# Substitutions in a minibinder against GlcG protein

The target is GlcG protein.

Target sequence: MAGKVFRSSVKISRAQARQIVDGAFAMARARDMDPLTAFVMDGGGNMIAAEREDGCAPLRLPVSRGKAFAALGNGASSRTVGERNELRPAFLASVAAAADGQFVPVAGGVLILDLNDEVIGAVGISGASSDEDEQVAIAGIEAAGFKVGTAPD

Starting binder sequence: SRAMKELREKIVELFNGVVKGYALVVEAEDAKQEKLAEKVNEYFKRIAALVRKLKAKGKVDEEIQEDFEELKEDMEELIEQLEEYAEELAAQ

The two are predicted to dock like this:
């Protein structure tokens, strides 16, 4: 159905999301990591870009999304969310159910901040160890010129 | 494998240099900054392509070394362009 529509606001462009993915994958390849899946979402949790490297297992897509959304939905990295709630497994399971499975509270999901430290999106990476996934998520965000959010002071 | 590891470490060093340089100009949000961002993204794609080729070959041969030297020269020039533009912005 063709017709005039109003345009959604953009805080992270398609080109900027591509920079995040390409930067993360460049770092991952330089460090000889296992193949990855990267998921970049906006402040509303909507996909902007997602890419799976050749050989990365398909479950990594929903896992990368769940890491990103765990961070976005809680205002701290997915590592921080997991660590703060490590003694509350029933609560974490309840949140995962409420998020329709989009909740993976281990390292690999980090927030994208603007210059005013406001959350404008999140990145989730899956495919290597959780620590490695987080490292390249951070590298990708910085490669696109954004600030990284993990835990407020 | 020693040669391959050494090459990868040089690539990480170049990557970090470009990211550091790009951080200096990201706030400009103008056409020149956007063109520099496109170069940054292009060179990240070239890093991934080079390392995939390296892994497929399993060794650092003449072709890999030539591709690396071209990428290195381009990335070093980009770092200079980023630093020059950062100086220009600071003078405003």
């Amino acid at each position: 159905m063709a017709g005039k529509v109003f345009r959604s606001s953009v805080k992270i462009s398609r080109a900027q999301a591509r920079q995040i993915v390409d930067g993360a994958f460049a770092m991952a390849r330089a460090r000889d990591m296992d193949p990855l899946t990267a998921f970049v979402m906006d402040g509303g949790g909507n996909m902007i870009a997602a890419e799976r490297e050749d050989g990365c297992a398909p479950l990594r897509l929903p896992v990368s999304r769940g890491k990103a959304f765990a961070a976005l939905g809680n205002g701290a990295s997915s590592r921080t969310v997991g660590e703060r709630n490590e003694l509350r497994p029933a609560f974490l399971a309840s949140v995962a159910a409420a998020a329709d499975g989009q909740f993976v509270p281990v390292a690999g999901g980090v927030l994208i901040l603007d210059l005013n430290d406001e959350v404008i999106g999140a990145v989730g990476i899956s495919g290597a160890s959780s620590d490695e996934d987080e490292q390249v998520a951070i590298a990708g965000i910085e490669a696109a010129g954004f600030k990284v959010g993990t835990a407020p002071d | 494998s020693r040669a391959m590891k050494e090459l990868r470490e040089k690539i990480v060093e170049l990557f970090n240099g470009v990211v550091k340089g790009y951080a200096l100009v990201v706030e400009a949000e103008d056409a020149k900054q956007e063109k520099l961002a496109e170069k940054v993204n292009e060179y990240f794609k070239r890093i991934a392509a080079l390392v995939r080729k390296l892994k497929a070959k399993g060794k650092v041969d003449e072709e890999i070394q030539e591709d690396f030297e071209e990428l290195k020269e381009d990335m070093e020039e980009l770092i200079e362009q980023l630093e020059e533009y950062a100086e220009e912005l600071a003078a405003q």

All structures and outcomes described here are computational predictions, assessed at the interface rather than measured.

## R8Q

R8Q weakens predicted binding relative to the starting design. Arg8, in the binder's first helix, lies against target Ala30 and Asp32, whereas the mutant cannot be placed reliably on the target. Glutamine is shorter and uncharged, so it probably suits the acidic neighbor less well.

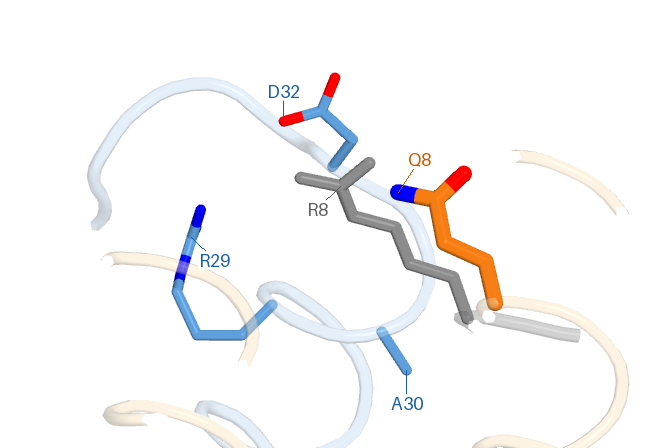
R8Q beside target Arg29, Ala30 and Asp32, with the old side chain in gray, the new one in orange and target residues in blue. Only one of the repeated predictions is pictured each time, with dashes for its possible hydrogen bonds; the text counts only contacts that most of the models share.

## I47Y

I47Y is predicted to be strongly deleterious. Ile47, in the binder's second helix, rests on target Ala26, and with tyrosine the binding arrangement becomes uncertain. The ring may be too bulky where the helices approach closely.

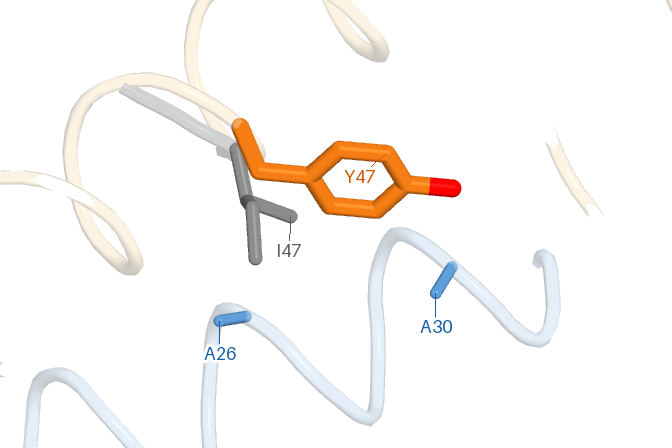
I47Y superimposed on the earlier design's pose, with target Ala26 and Ala30.

## V51Q

With V51Q, predicted binding is much weaker. Binder Val51 contacts target Arg29, but the mutant yields no dependable complex, possibly because a longer, polar side chain is hard to accommodate here.

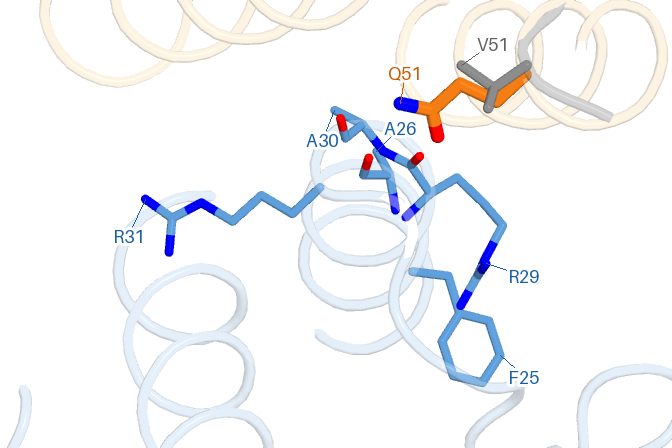
V51Q overlaid on the earlier pose, near target Phe25, Ala26, Arg29 and Ala30.

## A37V

The modelled interface deteriorates sharply with A37V. Binder Ala37 only grazes target Gln19, yet valine leaves the binder's placement in doubt. Its branched side chain may crowd the site or suit the helix less well.

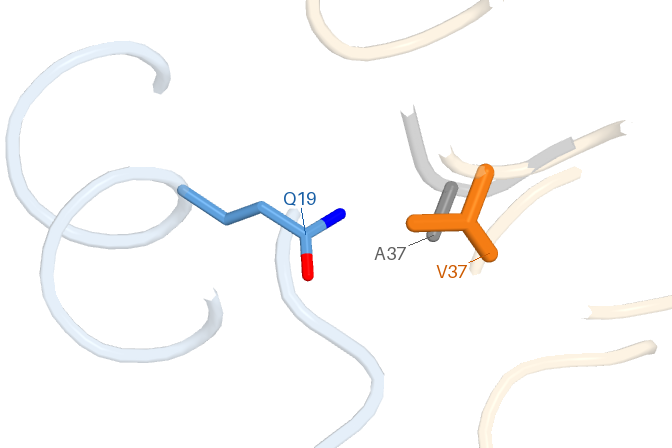
A37V placed on the earlier pose, with target Gln19.

## R8N

R8N greatly weakens predicted binding. The contacts of binder Arg8 with target Ala30 and Asp32 give way to a poorly defined complex. Asparagine, like glutamine, removes the charge, and its shorter reach and lower helix propensity may add to the cost.

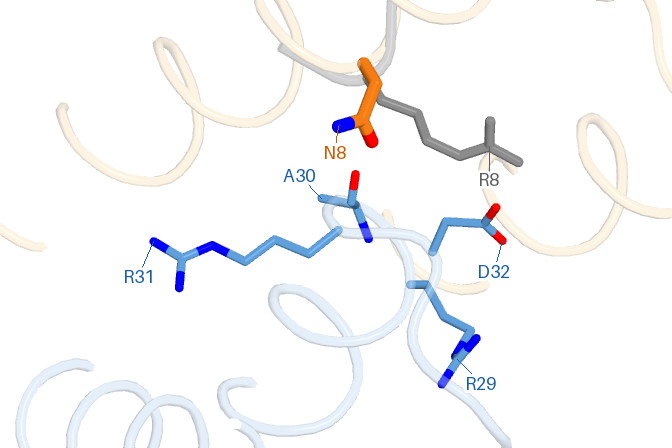
R8N superimposed on the earlier pose, with target Arg29, Ala30, Arg31 and Asp32.

## F15Y

F15Y greatly strengthens predicted binding. Phe15, in the binder's first helix, sits against target Gly23, Ala26, Met27 and Ala139. Tyrosine keeps all but the last of these contacts and adds a hydrogen bond to the backbone of target Gly23.

That bond probably anchors the ring, outweighing both this loss and the loss of contact between binder Tyr22 and target Gly145. The mutant becomes the best design so far, and F15Y is carried forward.

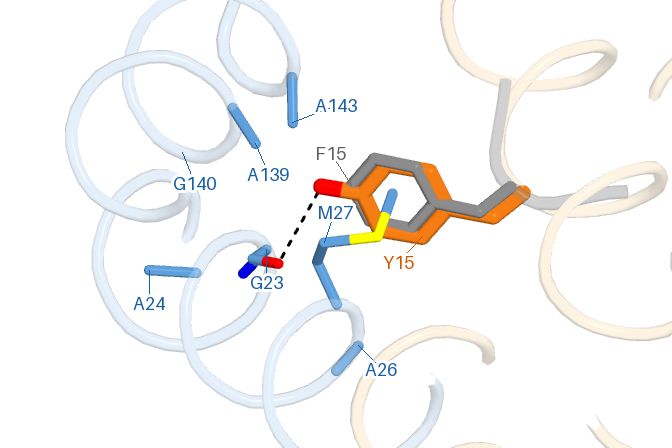
F15Y among target residues including Gly23, Ala26, Met27 and Ala139.

## Y22N

Against the best design so far, Y22N is predicted to be highly deleterious. Binder Tyr22 leans on target Ala144, while asparagine instead hydrogen-bonds to the backbone of target Ala143. Neither this bond nor a new salt bridge from binder Arg8 to target Asp32 appears to compensate for the missing ring.

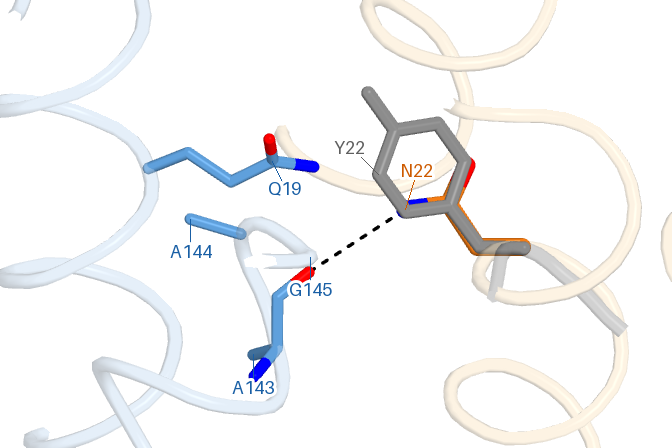
Y22N with target Gln19, Ala143, Ala144 and Gly145.

## F44W

Predicted binding is weaker with F44W. Either ring, projecting from the binder's second helix, meets target Asp22, Gly23, Ala26 and Ala143. However, binder Lys45 loses contact with target Asp22, suggesting that the larger tryptophan disturbs neighboring packing.

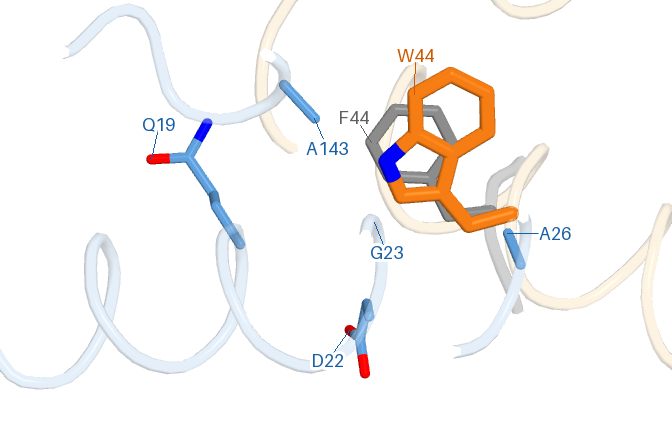
F44W facing target Gln19, Asp22, Gly23, Ala26 and Ala143.

## R8I

With R8I, the modelled interface deteriorates markedly. Binder Arg8 reaches target Ala30 and Asp32, but the mutant has no trustworthy bound position. Since a hydrophobic replacement fares poorly, as the neutral polar ones do, arginine's length and charge probably matter.

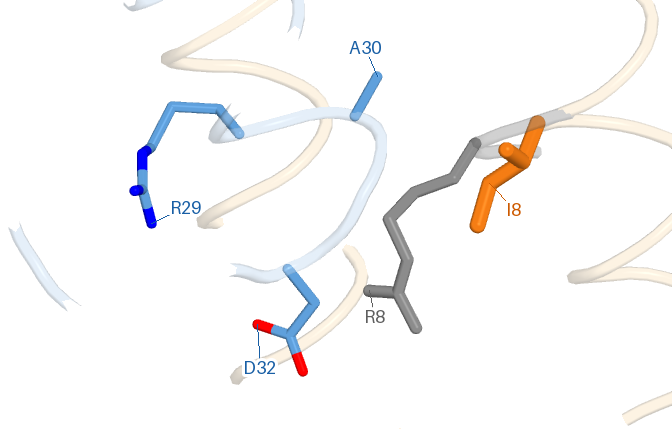
R8I near target Arg29, Ala30 and Asp32.

## V12W

V12W makes predicted binding much weaker. Val12, in the binder's first helix, touches target Met27, and with tryptophan the complex is no longer reliably predicted. The large ring system likely exceeds the available space.

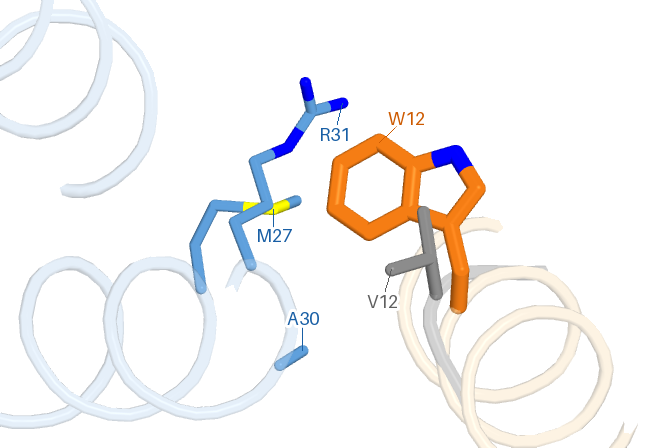
V12W overlaid on the earlier pose, with target Met27, Ala30 and Arg31.

## E29G

E29G is predicted to be strongly deleterious. Neither residue at this binder loop position contacts the target consistently. Elsewhere, binder Glu27 loses contact with target Leu115, while binder Arg8 gains a salt bridge to target Asp32. Direct contacts do not explain the result, though glycine may loosen the loop.

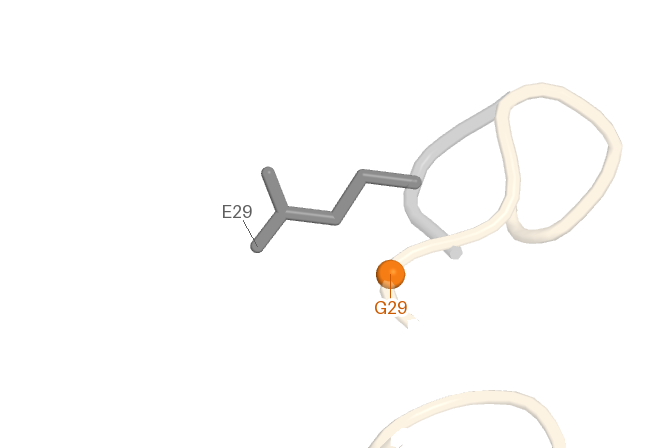
E29G with the old binder superimposed on the new pose and no target residue near enough to show.

## V19K

The modelled interface deteriorates severely with V19K. Val19, in the binder's first helix, makes a nonpolar contact with target Ala143, whereas the mutant's placement is uncertain. Burying a long, charged side chain here is probably costly, even with target Glu142 nearby.

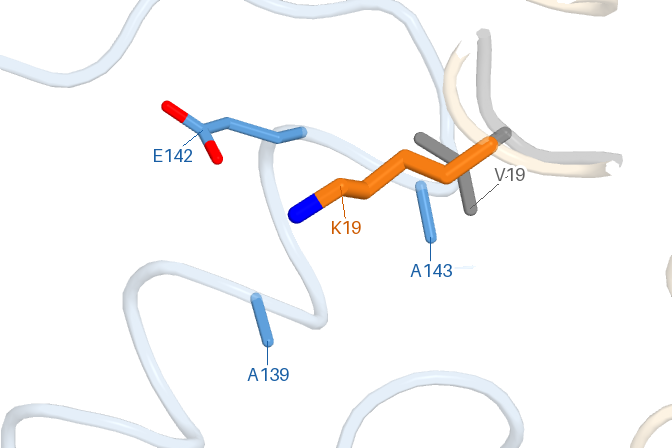
V19K beside target Ala139, Glu142 and Ala143.

## K45E

K45E leaves predicted binding far weaker. Lys45, in the binder's second helix, lies against target Asp22. Glutamate forms a salt bridge with target Arg18 but brings a negative charge close to that aspartate. Repulsion plausibly outweighs both this bridge and one gained between binder Arg8 and target Asp32.

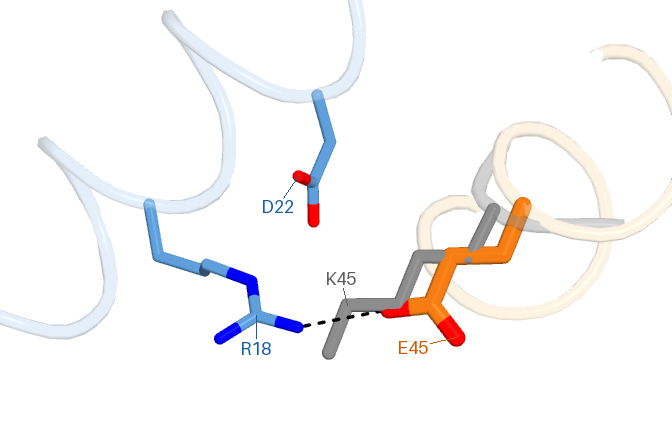
K45E with target Arg18 and Asp22.

## Y22F

Y22F is predicted to be roughly neutral. Binder Phe22 rests on target Ala144 just as tyrosine does. Together with Y22N, this suggests that the ring matters and the hydroxyl adds little. The best design so far keeps Tyr22.

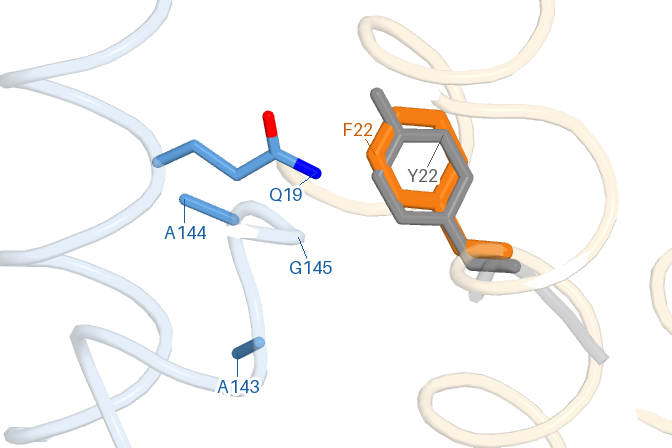
Y22F near target Gln19, Ala143, Ala144 and Gly145.

## V12I

The modelled interface improves with V12I. In the best design so far, binder Val12 touches only target Met27, while isoleucine also reaches target Ala30. One extra carbon seems to fill the space without the bulk of tryptophan. V12I is carried forward alongside F15Y.

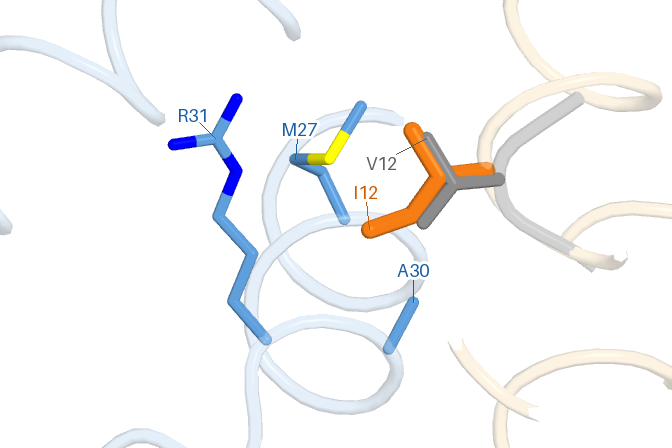
V12I facing target Met27, Ala30 and Arg31.

## V51G

V51G is predicted to be beneficial. Binder Val51 presses against target Arg29, which glycine scarcely reaches, but binder Arg8 gains hydrogen bonds to the backbone of target Arg29 and Ala30. Although glycine usually destabilizes helices, removing the side chain may allow a closer approach here, consistent with the poor result for the larger glutamine. V51G is retained.

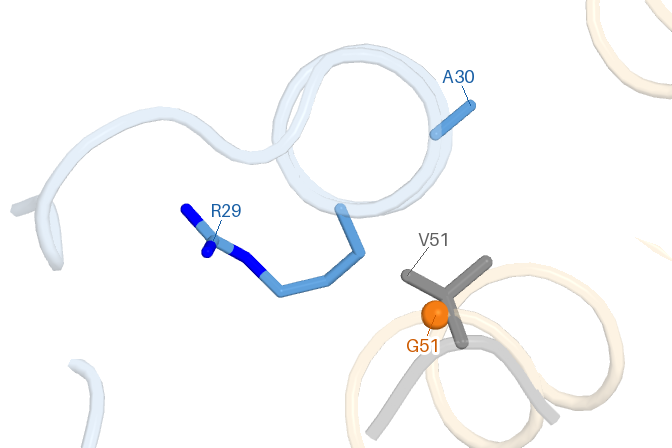
V51G beside target Arg29 and Ala30.

## F15Y+V12I+V51G

The best design overall carries F15Y+V12I+V51G. Its predicted binding is much stronger than that of the starting design, and its interface is modelled with confidence.

Final binder sequence: SRAMKELREKIIELYNGVVKGYALVVEAEDAKQEKLAEKVNEYFKRIAALGRKLKAKGKVDEEIQEDFEELKEDMEELIEQLEEYAEELAAQ

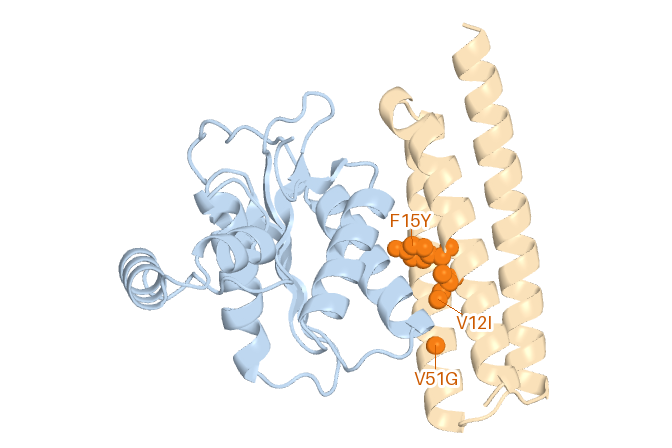
The whole final complex, with the target in pale blue, the binder in pale orange and F15Y+V12I+V51G marked by orange spheres.

## What the predictions favor against GlcG

The predictions favor aromatic rings over the small target residues Gly23 and Ala26. Binder position 15 does better with tyrosine, which can hydrogen-bond to the target backbone, and position 44 with phenylalanine than tryptophan. Around them, the binder is best served by Ile12 against target Met27 and Ala30, compact Val19 against target Ala143, and tyrosine or phenylalanine at position 22 against target Ala144.

Near the target's aspartates, positive side chains are preferred: binder Arg8 by target Asp32, and binder Lys45 by target Asp22. The final model also has binder Asn41 hydrogen-bonded to target Asp22 and binder Lys55 paired with target Asp32, though no mutant tests either.

On the binder, the predictions favor glycine at position 51 and disfavor added bulk at 37, 44, 47 and 51, tryptophan at 12, lysine at 19, glutamate at 45 and glycine at loop position 29. A new hydrogen bond or salt bridge does not by itself strengthen predicted binding; it appears to help only when the main packing is preserved and nearby charges remain compatible.